# Mutations in a minibinder designed against a plasmid stabilization protein

The target is a plasmid stabilization protein from unclassified Planctomycetota, or possibly one domain of it.

Target sequence: MTFYKIVIKPGAERDLKGIDMAVLPRIAGAIDGLASNPRSTNTQKIKGSAEDYRLRVGSYRILYKIYEKEKVVDVFAIKHRREAYR

Starting binder sequence: SAIMIFVELHKFFLEKVKGKSAEEIRKEFLEWLEEVLRNPELEGSPEADFARYLLEFGNIRVRLDENGDVILGLEAEGKPPIELHFNPEEQ

Modelled complex:
Amino acid sequence: MTFYKIVIKPGAERDLKGIDMAVLPRIAGAIDGLASNPRSTNTQKIKGSAEDYRLRVGSYRILYKIYEKEKVVDVFAIKHRREAYR
Amino acid sequence: SAIMIFVELHKFFLEKVKGKSAEEIRKEFLEWLEEVLRNPELEGSPEADFARYLLEFGNIRVRLDENGDVILGLEAEGKPPIELHFNPEEQ
Repeated sequence: MTFYKIVIKPGAERDLKGIDMAVLPRIAGAIDGLASNPRSTNTQKIKGSAEDYRLRVGSYRILYKIYEKEKVVDVFAIKHRREAYR
Repeated sequence: SAIMIFVELHKFFLEKVKGKSAEEIRKEFLEWLEEVLRNPELEGSPEADFARYLLEFGNIRVRLDENGDVILGLEAEGKPPIELHFNPEEQ
């Protein structure tokens, strides 16, 4: 059984500080799940990007890249849906 | 909550890591985790829960990358490896 390595970049680390405390355990659990299944049913590949993915967790989105050769999931942002670019 | 733990980790790194080697940072981080777990005022708190989670990993490593970011690596048998990146840069 092989896990992807989870990398939390500084941008995502900063984003976590602004997250509603009631939601935070659920976001942490969702990130953990990416290690075994980075392409789950709640995951959506972002159009126009080769490696960018979005995982929906309630009103929040976890933005990450999958580096398949390196077996890395690189979490680079965690945004509320209202902060998403229009 | 996990967000409070990330705030404390960031604050820990800003206050504790300046001018120190990766080995010194690792030692102080481990001591901080144990202090959190021993503090009766923090019993049952998100900080204590997260400190226990981090200590479950079995291997906690600290390194500095070429950009000066502090990289905390967490590895344990049967668990996914995790790296947490912090930018200690003063802004």

All structures and binding effects described here are computed predictions, not measurements.

## Round 1: H10L and E56R

Together, H10L and E56R are predicted to weaken binding relative to the starting design, which remains the reference. His10, in the binder's first helix, grazes target Glu13 and Lys17, whereas leucine makes no lasting contact. Binder Val7 also stops packing against target Lys17. Position 56, in the third helix, stays off the target with either residue. A nonpolar leucine may be a poor partner for this charged patch.

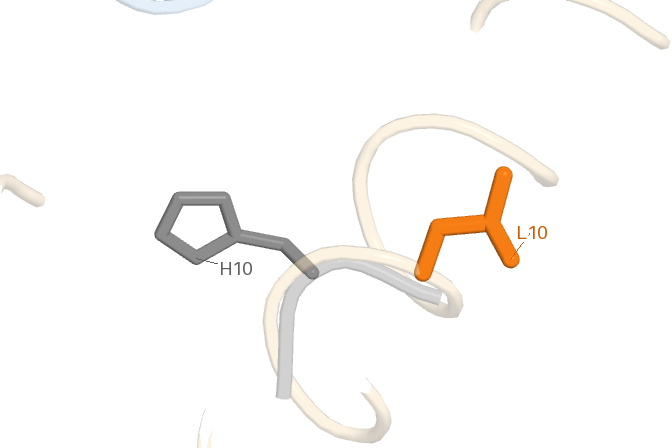
H10L with the old binder laid onto the new pose, old side chain gray and new orange; target residues, blue in the close-ups, are too distant to appear here. In every panel, a dashed line is a polar contact in that particular model; a bond that most other predictions lack is treated as absent in the text.

## Round 2: I3Y and E83I

With I3Y and E83I, predicted affinity decreases sharply, and no reliable complex emerges. In the reference, Ile3 of the first helix rests on target Leu16. Glu83, in the binder's third strand, packs against target Lys5 and Val7, forms a salt bridge with Lys5, and makes backbone hydrogen bonds with target Ile6 and Ile8. Isoleucine cannot supply the salt bridge and tyrosine may be too bulky, so either mutation could be responsible.

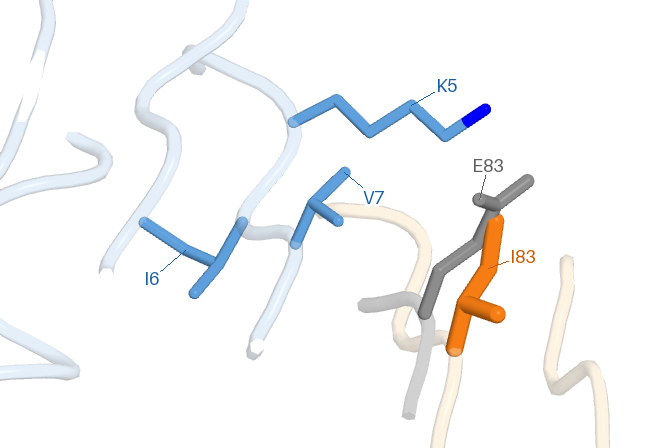
E83I beside target Lys5, Ile6 and Val7.

## Round 3: H10Y and P80M

The pair H10Y and P80M is predicted to diminish binding. Binder Tyr10 packs against target Lys17, which histidine only brushed. In the loop before the third strand, Met80 keeps proline's contacts with target Phe3 and Ala35 and adds Ile6 and Asp32. These broader contacts do not explain the result, although losing proline's rigidity could matter.

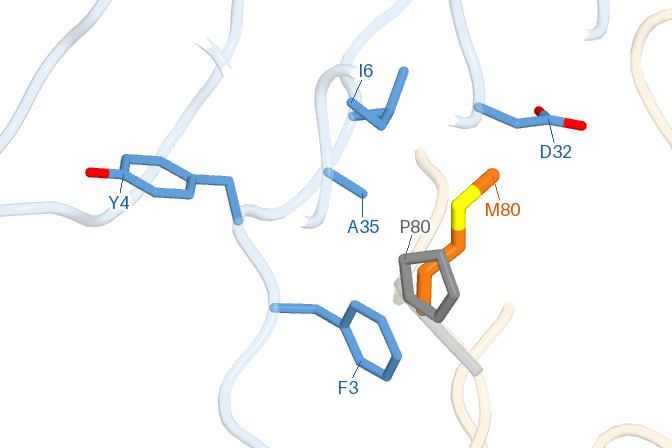
P80M with target Phe3, Tyr4, Ile6, Asp32 and Ala35.

## Round 4: L84E and F86Y

Combining L84E with F86Y is predicted to weaken binding greatly and leaves the binder without a dependable placement. Both sites are in the third strand, where Leu84 packs against target Ile8 and Phe86 against target Glu13. Putting a charge beside a hydrophobic isoleucine is plausibly costly, though the hydroxyl added at position 86 may contribute.

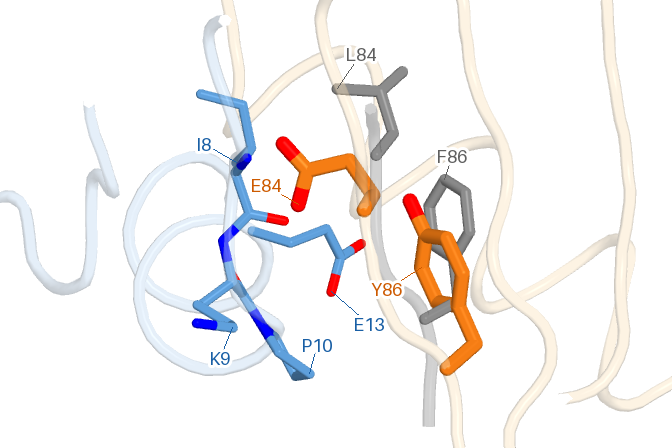
L84E and F86Y, with the variant laid onto the reference pose, near target Ile8, Lys9, Pro10 and Glu13.

## Round 5: F6M and I82K

Predicted affinity decreases steeply with F6M and I82K, and the model cannot settle on a bound arrangement. Phe6, in the first helix, originally lies against target Glu13, while Ile82, in the third strand, lightly touches target Ile6 and Asp32. Methionine gives up a flat, rigid packing surface, and lysine brings charge to a hydrophobic position. Their effects cannot be separated.

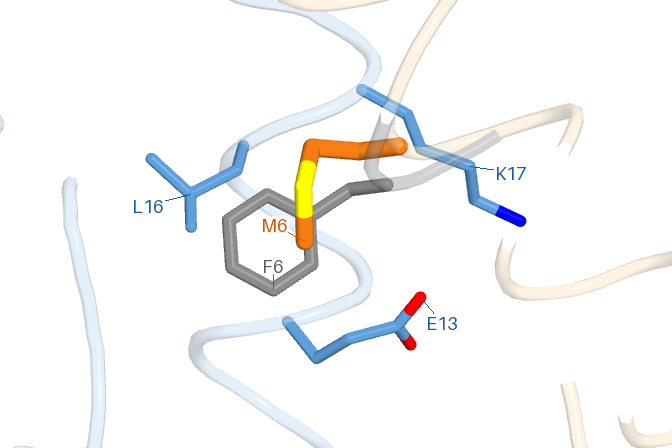
F6M, with the variant laid onto the reference pose, near target Glu13, Leu16 and Lys17.

## Round 6: H10R and E90L

H10R with E90L is predicted to strengthen binding, and this variant becomes the reference. Binder Arg10 replaces histidine's glancing contacts with packing against target Glu13 and Lys17 and a salt bridge to Glu13. That bridge may outweigh the nearby like charge of Lys17. Binder Ile82 now packs against target Ile6, while binder Val7 leaves target Lys17. Position 90, in the terminal loop, has no persistent target contact before or after, making arginine the likelier contributor, though it is not tested alone.

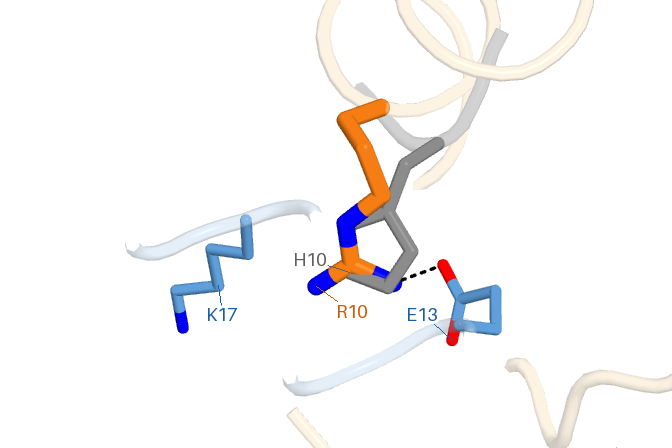
H10R, with the old binder laid onto the new pose, beside target Glu13 and Lys17.

## Round 7: E8W and R10E

Introducing E8W and R10E is predicted to diminish binding, so the round 6 design stays. Binder Glu10 forms a salt bridge with target Lys17 but now faces a like charge in target Glu13. Trp8, also in the first helix, loses glutamate's faint contact with target Met21, and binder Ile82 no longer packs against target Ile6. The two possible salt bridges may not be equivalent, although tryptophan complicates the comparison.

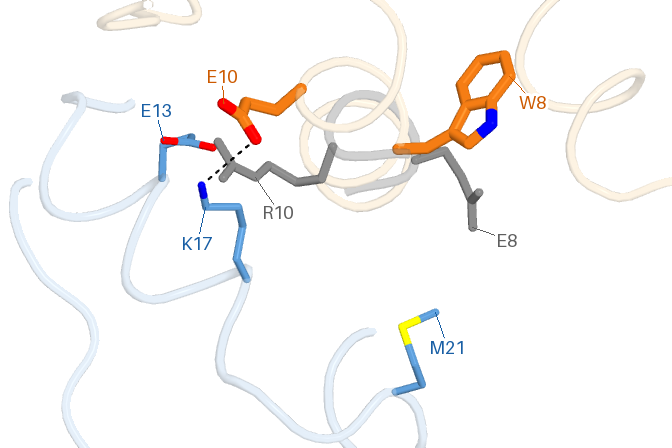
R10E and E8W with target Glu13, Lys17 and Met21.

## Round 8: I3V and E83K

The mutations I3V and E83K are predicted to weaken binding severely, with no trustworthy complex to inspect. In the current reference, binder Ile3 packs against target Ala28 and Ile31, which the shorter valine may reach less well. Lysine at binder position 83 would replace the attraction to target Lys5 with repulsion, plausibly disturbing the adjacent strand pairing.

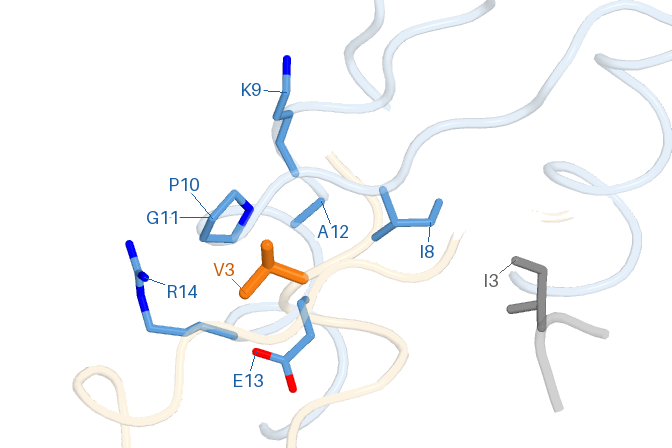
I3V, with the variant laid onto the reference pose, alongside target residues Ile8 through Arg14.

## Round 9: A76R and L84F

Predicted affinity increases with A76R and L84F, and both are carried forward. Binder Phe84 packs against target Ile8, as leucine did, and its larger ring may cover that hydrophobic side chain more fully. Loop position 76 makes no sustained target contact as alanine or arginine. With the contact partners unchanged, better packing remains an inference, and an indirect effect of Arg76 is possible.

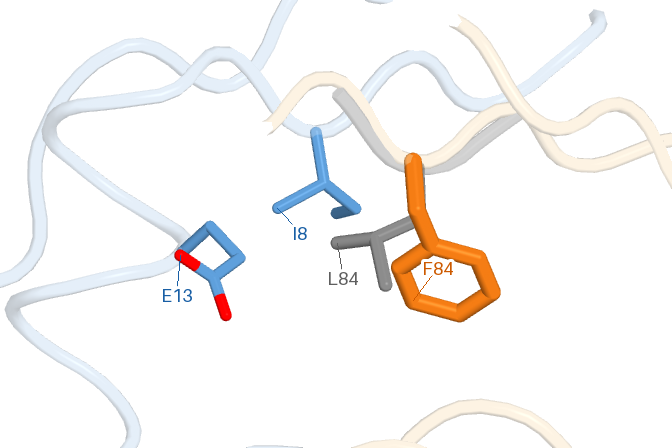
L84F beside target Ile8 and Glu13.

## Round 10: E8Q and E28V

E8Q and E28V together are predicted to boost binding, giving a new reference. Binder Gln8 skims target Met21 just as glutamate did, and position 28, in the binder's second helix, remains away from the target. The contacts offer no explanation. Removing two negative charges might alter overall electrostatics or the binder's own fold.

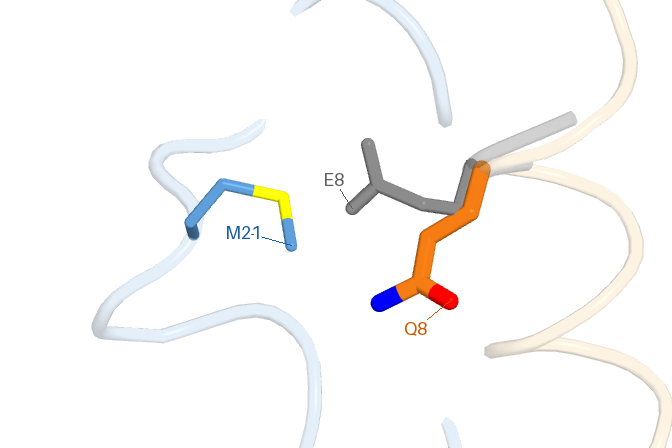
E8Q near target Met21.

## Round 11: D69S and P80W

D69S paired with P80W is predicted to diminish binding substantially. Binder Trp80 loses proline's packing against target Phe3 and Ala35 and only grazes target Lys5. Binder Pro81 also stops packing against Lys5, and binder Ile3 separates from target Leu16. Position 69, in the second strand, keeps its marginal contact with target Pro10. The losses suggest that the bulky ring disrupts the seating of the loop.

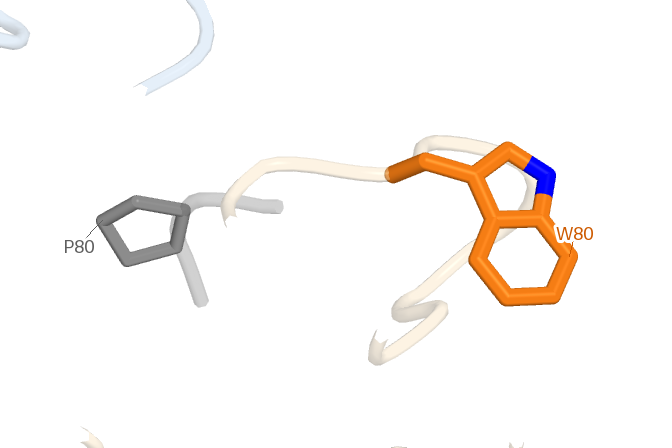
P80W, with the old binder laid onto the new pose and no target residue near enough to draw.

## Round 12: F6K and F84L

For F6K and F84L, predicted affinity decreases markedly, and the binder's placement becomes uncertain. The mutations remove the rings that lie against target Glu13 and Ile8, respectively. Leu84 supported a complex in earlier references, which casts more suspicion on binder Lys6. Although lysine could pair with Glu13, position 6 may depend more on aromatic packing than on charge.

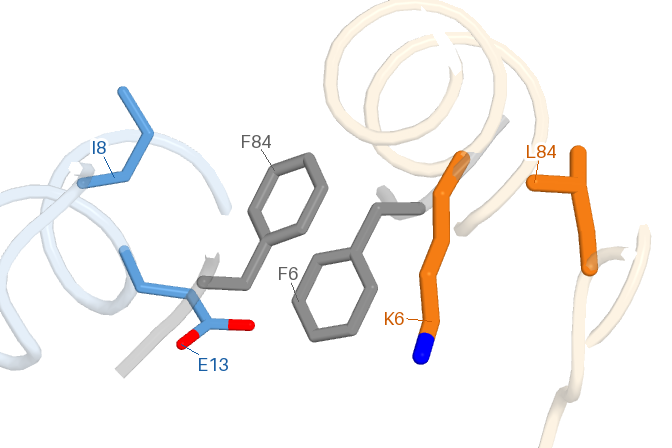
F6K and F84L with target Ile8 and Glu13.

## Round 13: S1V and F6L

A variant carrying S1V and F6L is predicted to weaken binding considerably. At the binder's N-terminus, serine hydrogen-bonds to target Asp32, and valine still does so through its backbone. Binder Leu6, however, loses phenylalanine's contact with target Glu13, and binder Ile3 comes away from target Leu16. As with methionine and lysine, the missing ring may leave the first helix poorly supported.

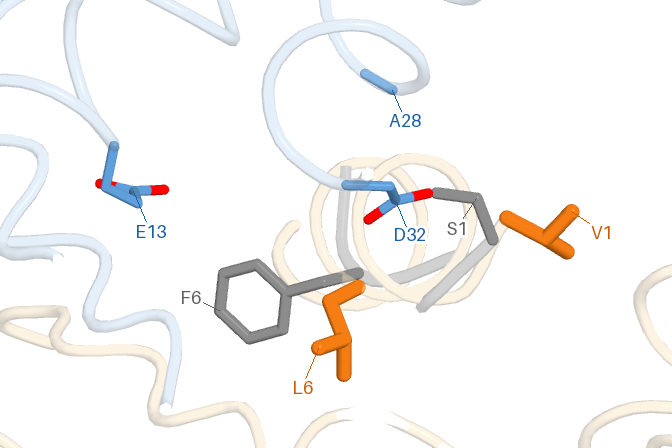
S1V and F6L with target Glu13, Ala28 and Asp32.

## Round 14: G78L and Q91E

With G78L and Q91E in place, predicted affinity decreases. The binder's C-terminal Glu91 gains a salt bridge with target Lys17, which glutamine only brushed, and loop position 78 stays in slight contact with target Phe3. These contacts do not account for the decline. An exposed terminal salt bridge may be worth little, while replacing glycine may strain the loop.

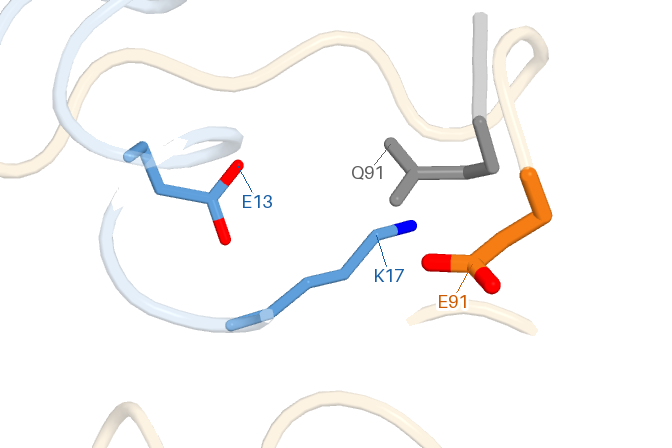
Q91E near target Glu13 and Lys17.

## Round 15: P80L and E83K

P80L and E83K are jointly predicted to diminish binding drastically, and no credible bound structure results. The variant gives up both the proline seated on target Phe3 and Ala35 and the glutamate paired with target Lys5. The outcome echoes round 8, consistent with repulsion between binder Lys83 and target Lys5, but a looser loop could also contribute.

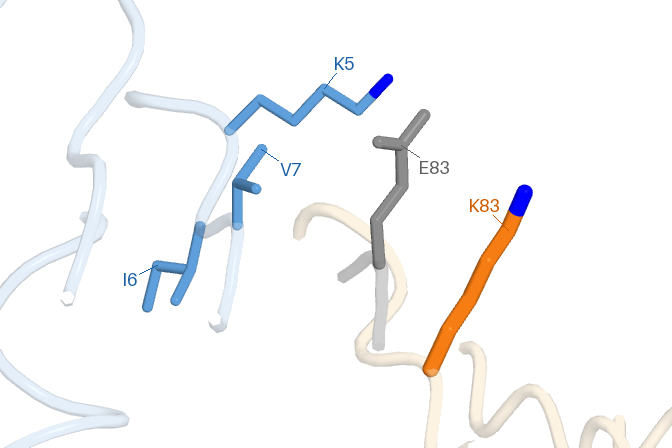
E83K beside target Lys5, Ile6 and Val7.

## Round 16: I3F and R10Q

Making I3F and R10Q is predicted to weaken binding by a wide margin. Binder Phe3 retains isoleucine's contacts with target Leu16, Ala28 and Ile31 and adds Ile8 and Ile27. Binder Gln10 packs against and hydrogen-bonds to target Glu13, including its backbone, but loses the salt bridge and the packing against target Lys17. Binder Ser1 also loses its hydrogen bond to target Asp32. The larger ring may shift the helix, and neutral hydrogen bonds may not replace the charge pair.

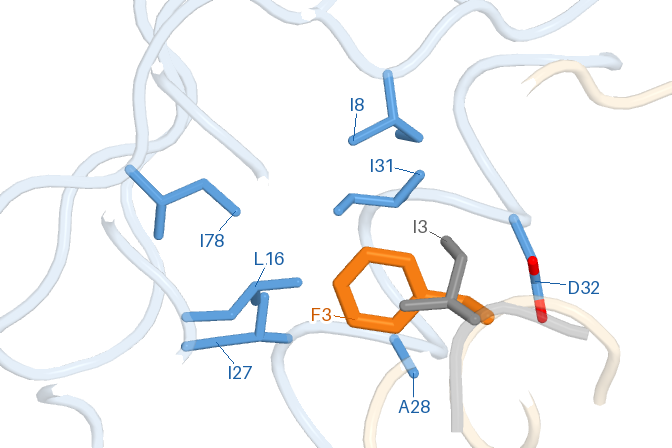
I3F among target Ile8, Leu16, Ile27, Ala28, Ile31 and Asp32.

## Round 17: I3Q and F84M

After I3Q and F84M, predicted affinity decreases strongly, and the complex cannot be modelled with confidence. Glutamine would bring a polar amide into the nonpolar patch of target Leu16, Ala28 and Ile31 that binder Ile3 occupies. Methionine replaces the ring resting on target Ile8 with a flexible chain. Both plausibly erode hydrophobic packing.

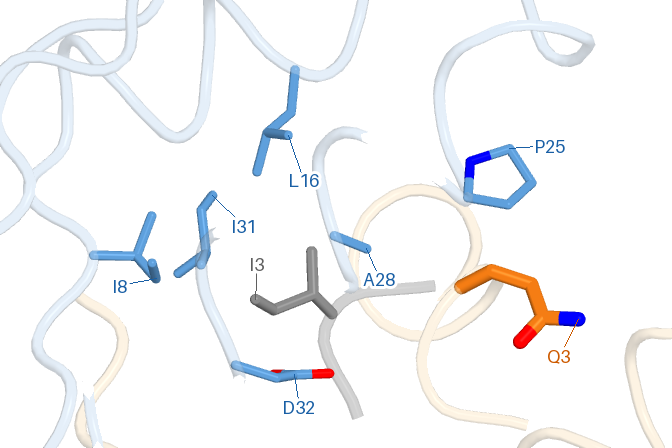
I3Q, with the variant laid onto the reference pose, near target Ile8, Leu16, Ala28 and Ile31.

## Round 18: M4Q and I82T

The combination of M4Q and I82T is predicted to diminish binding. In the first helix, Gln4 keeps methionine's contacts with target Leu24 and Pro25 but loses Ala28. Binder Thr82 still packs against target Ile6, though its neighbor Glu83 stops packing against target Lys5. Both mutations make a hydrophobic contact more polar, which may explain the decline.

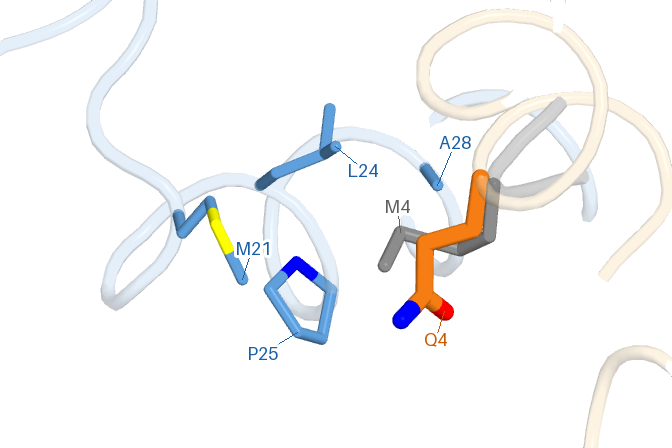
M4Q with target Met21, Leu24, Pro25 and Ala28.

## Final design

The best design overall is the round 10 reference, which carries E8Q, H10R, E28V, A76R, L84F and E90L. Its interface is modelled with confidence, and it is predicted to bind far more strongly than the starting design.

Final binder sequence: SAIMIFVQLRKFFLEKVKGKSAEEIRKVFLEWLEEVLRNPELEGSPEADFARYLLEFGNIRVRLDENGDVILGLEREGKPPIEFHFNPELQ

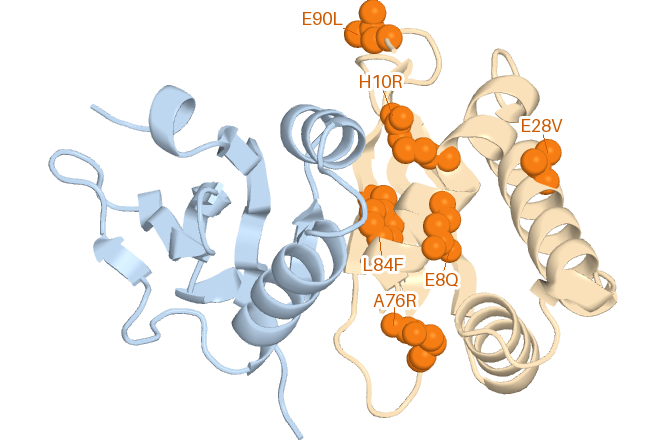
The final complex, with the target pale blue, the binder pale orange, and side chains that differ from the start as orange spheres.

## What the predictions favor for this target

Because mutations come in pairs, preferences at single positions are inferences. The predictions favor a binder strand that pairs with the target's own, through backbone hydrogen bonds from binder residues 81, 83 and 85 to target Ile6 and Ile8. Along it, they favor an acidic Glu83 opposite target Lys5, hydrophobic Ile82 and Phe84 on target Ile6 and Ile8, and a compact Pro80 against target Phe3 and Ala35.

On the binder's first helix, they favor medium-sized nonpolar side chains, with Ile3, Met4 and Val7 covering target Leu16, Leu24, Pro25, Ala28 and Ile31. Target Glu13 appears best served by the aromatic rings of binder Phe6 and Phe86, together with a salt bridge from Arg10.

The predictions argue against lysine opposite target Lys5, polar or charged residues at the hydrophobic contacts, resizing binder Ile3, and replacing binder Phe6 or Pro80. Extra contacts alone are a poor guide, since variants that add them at binder positions 3, 80 and 91 all have lower predicted affinity.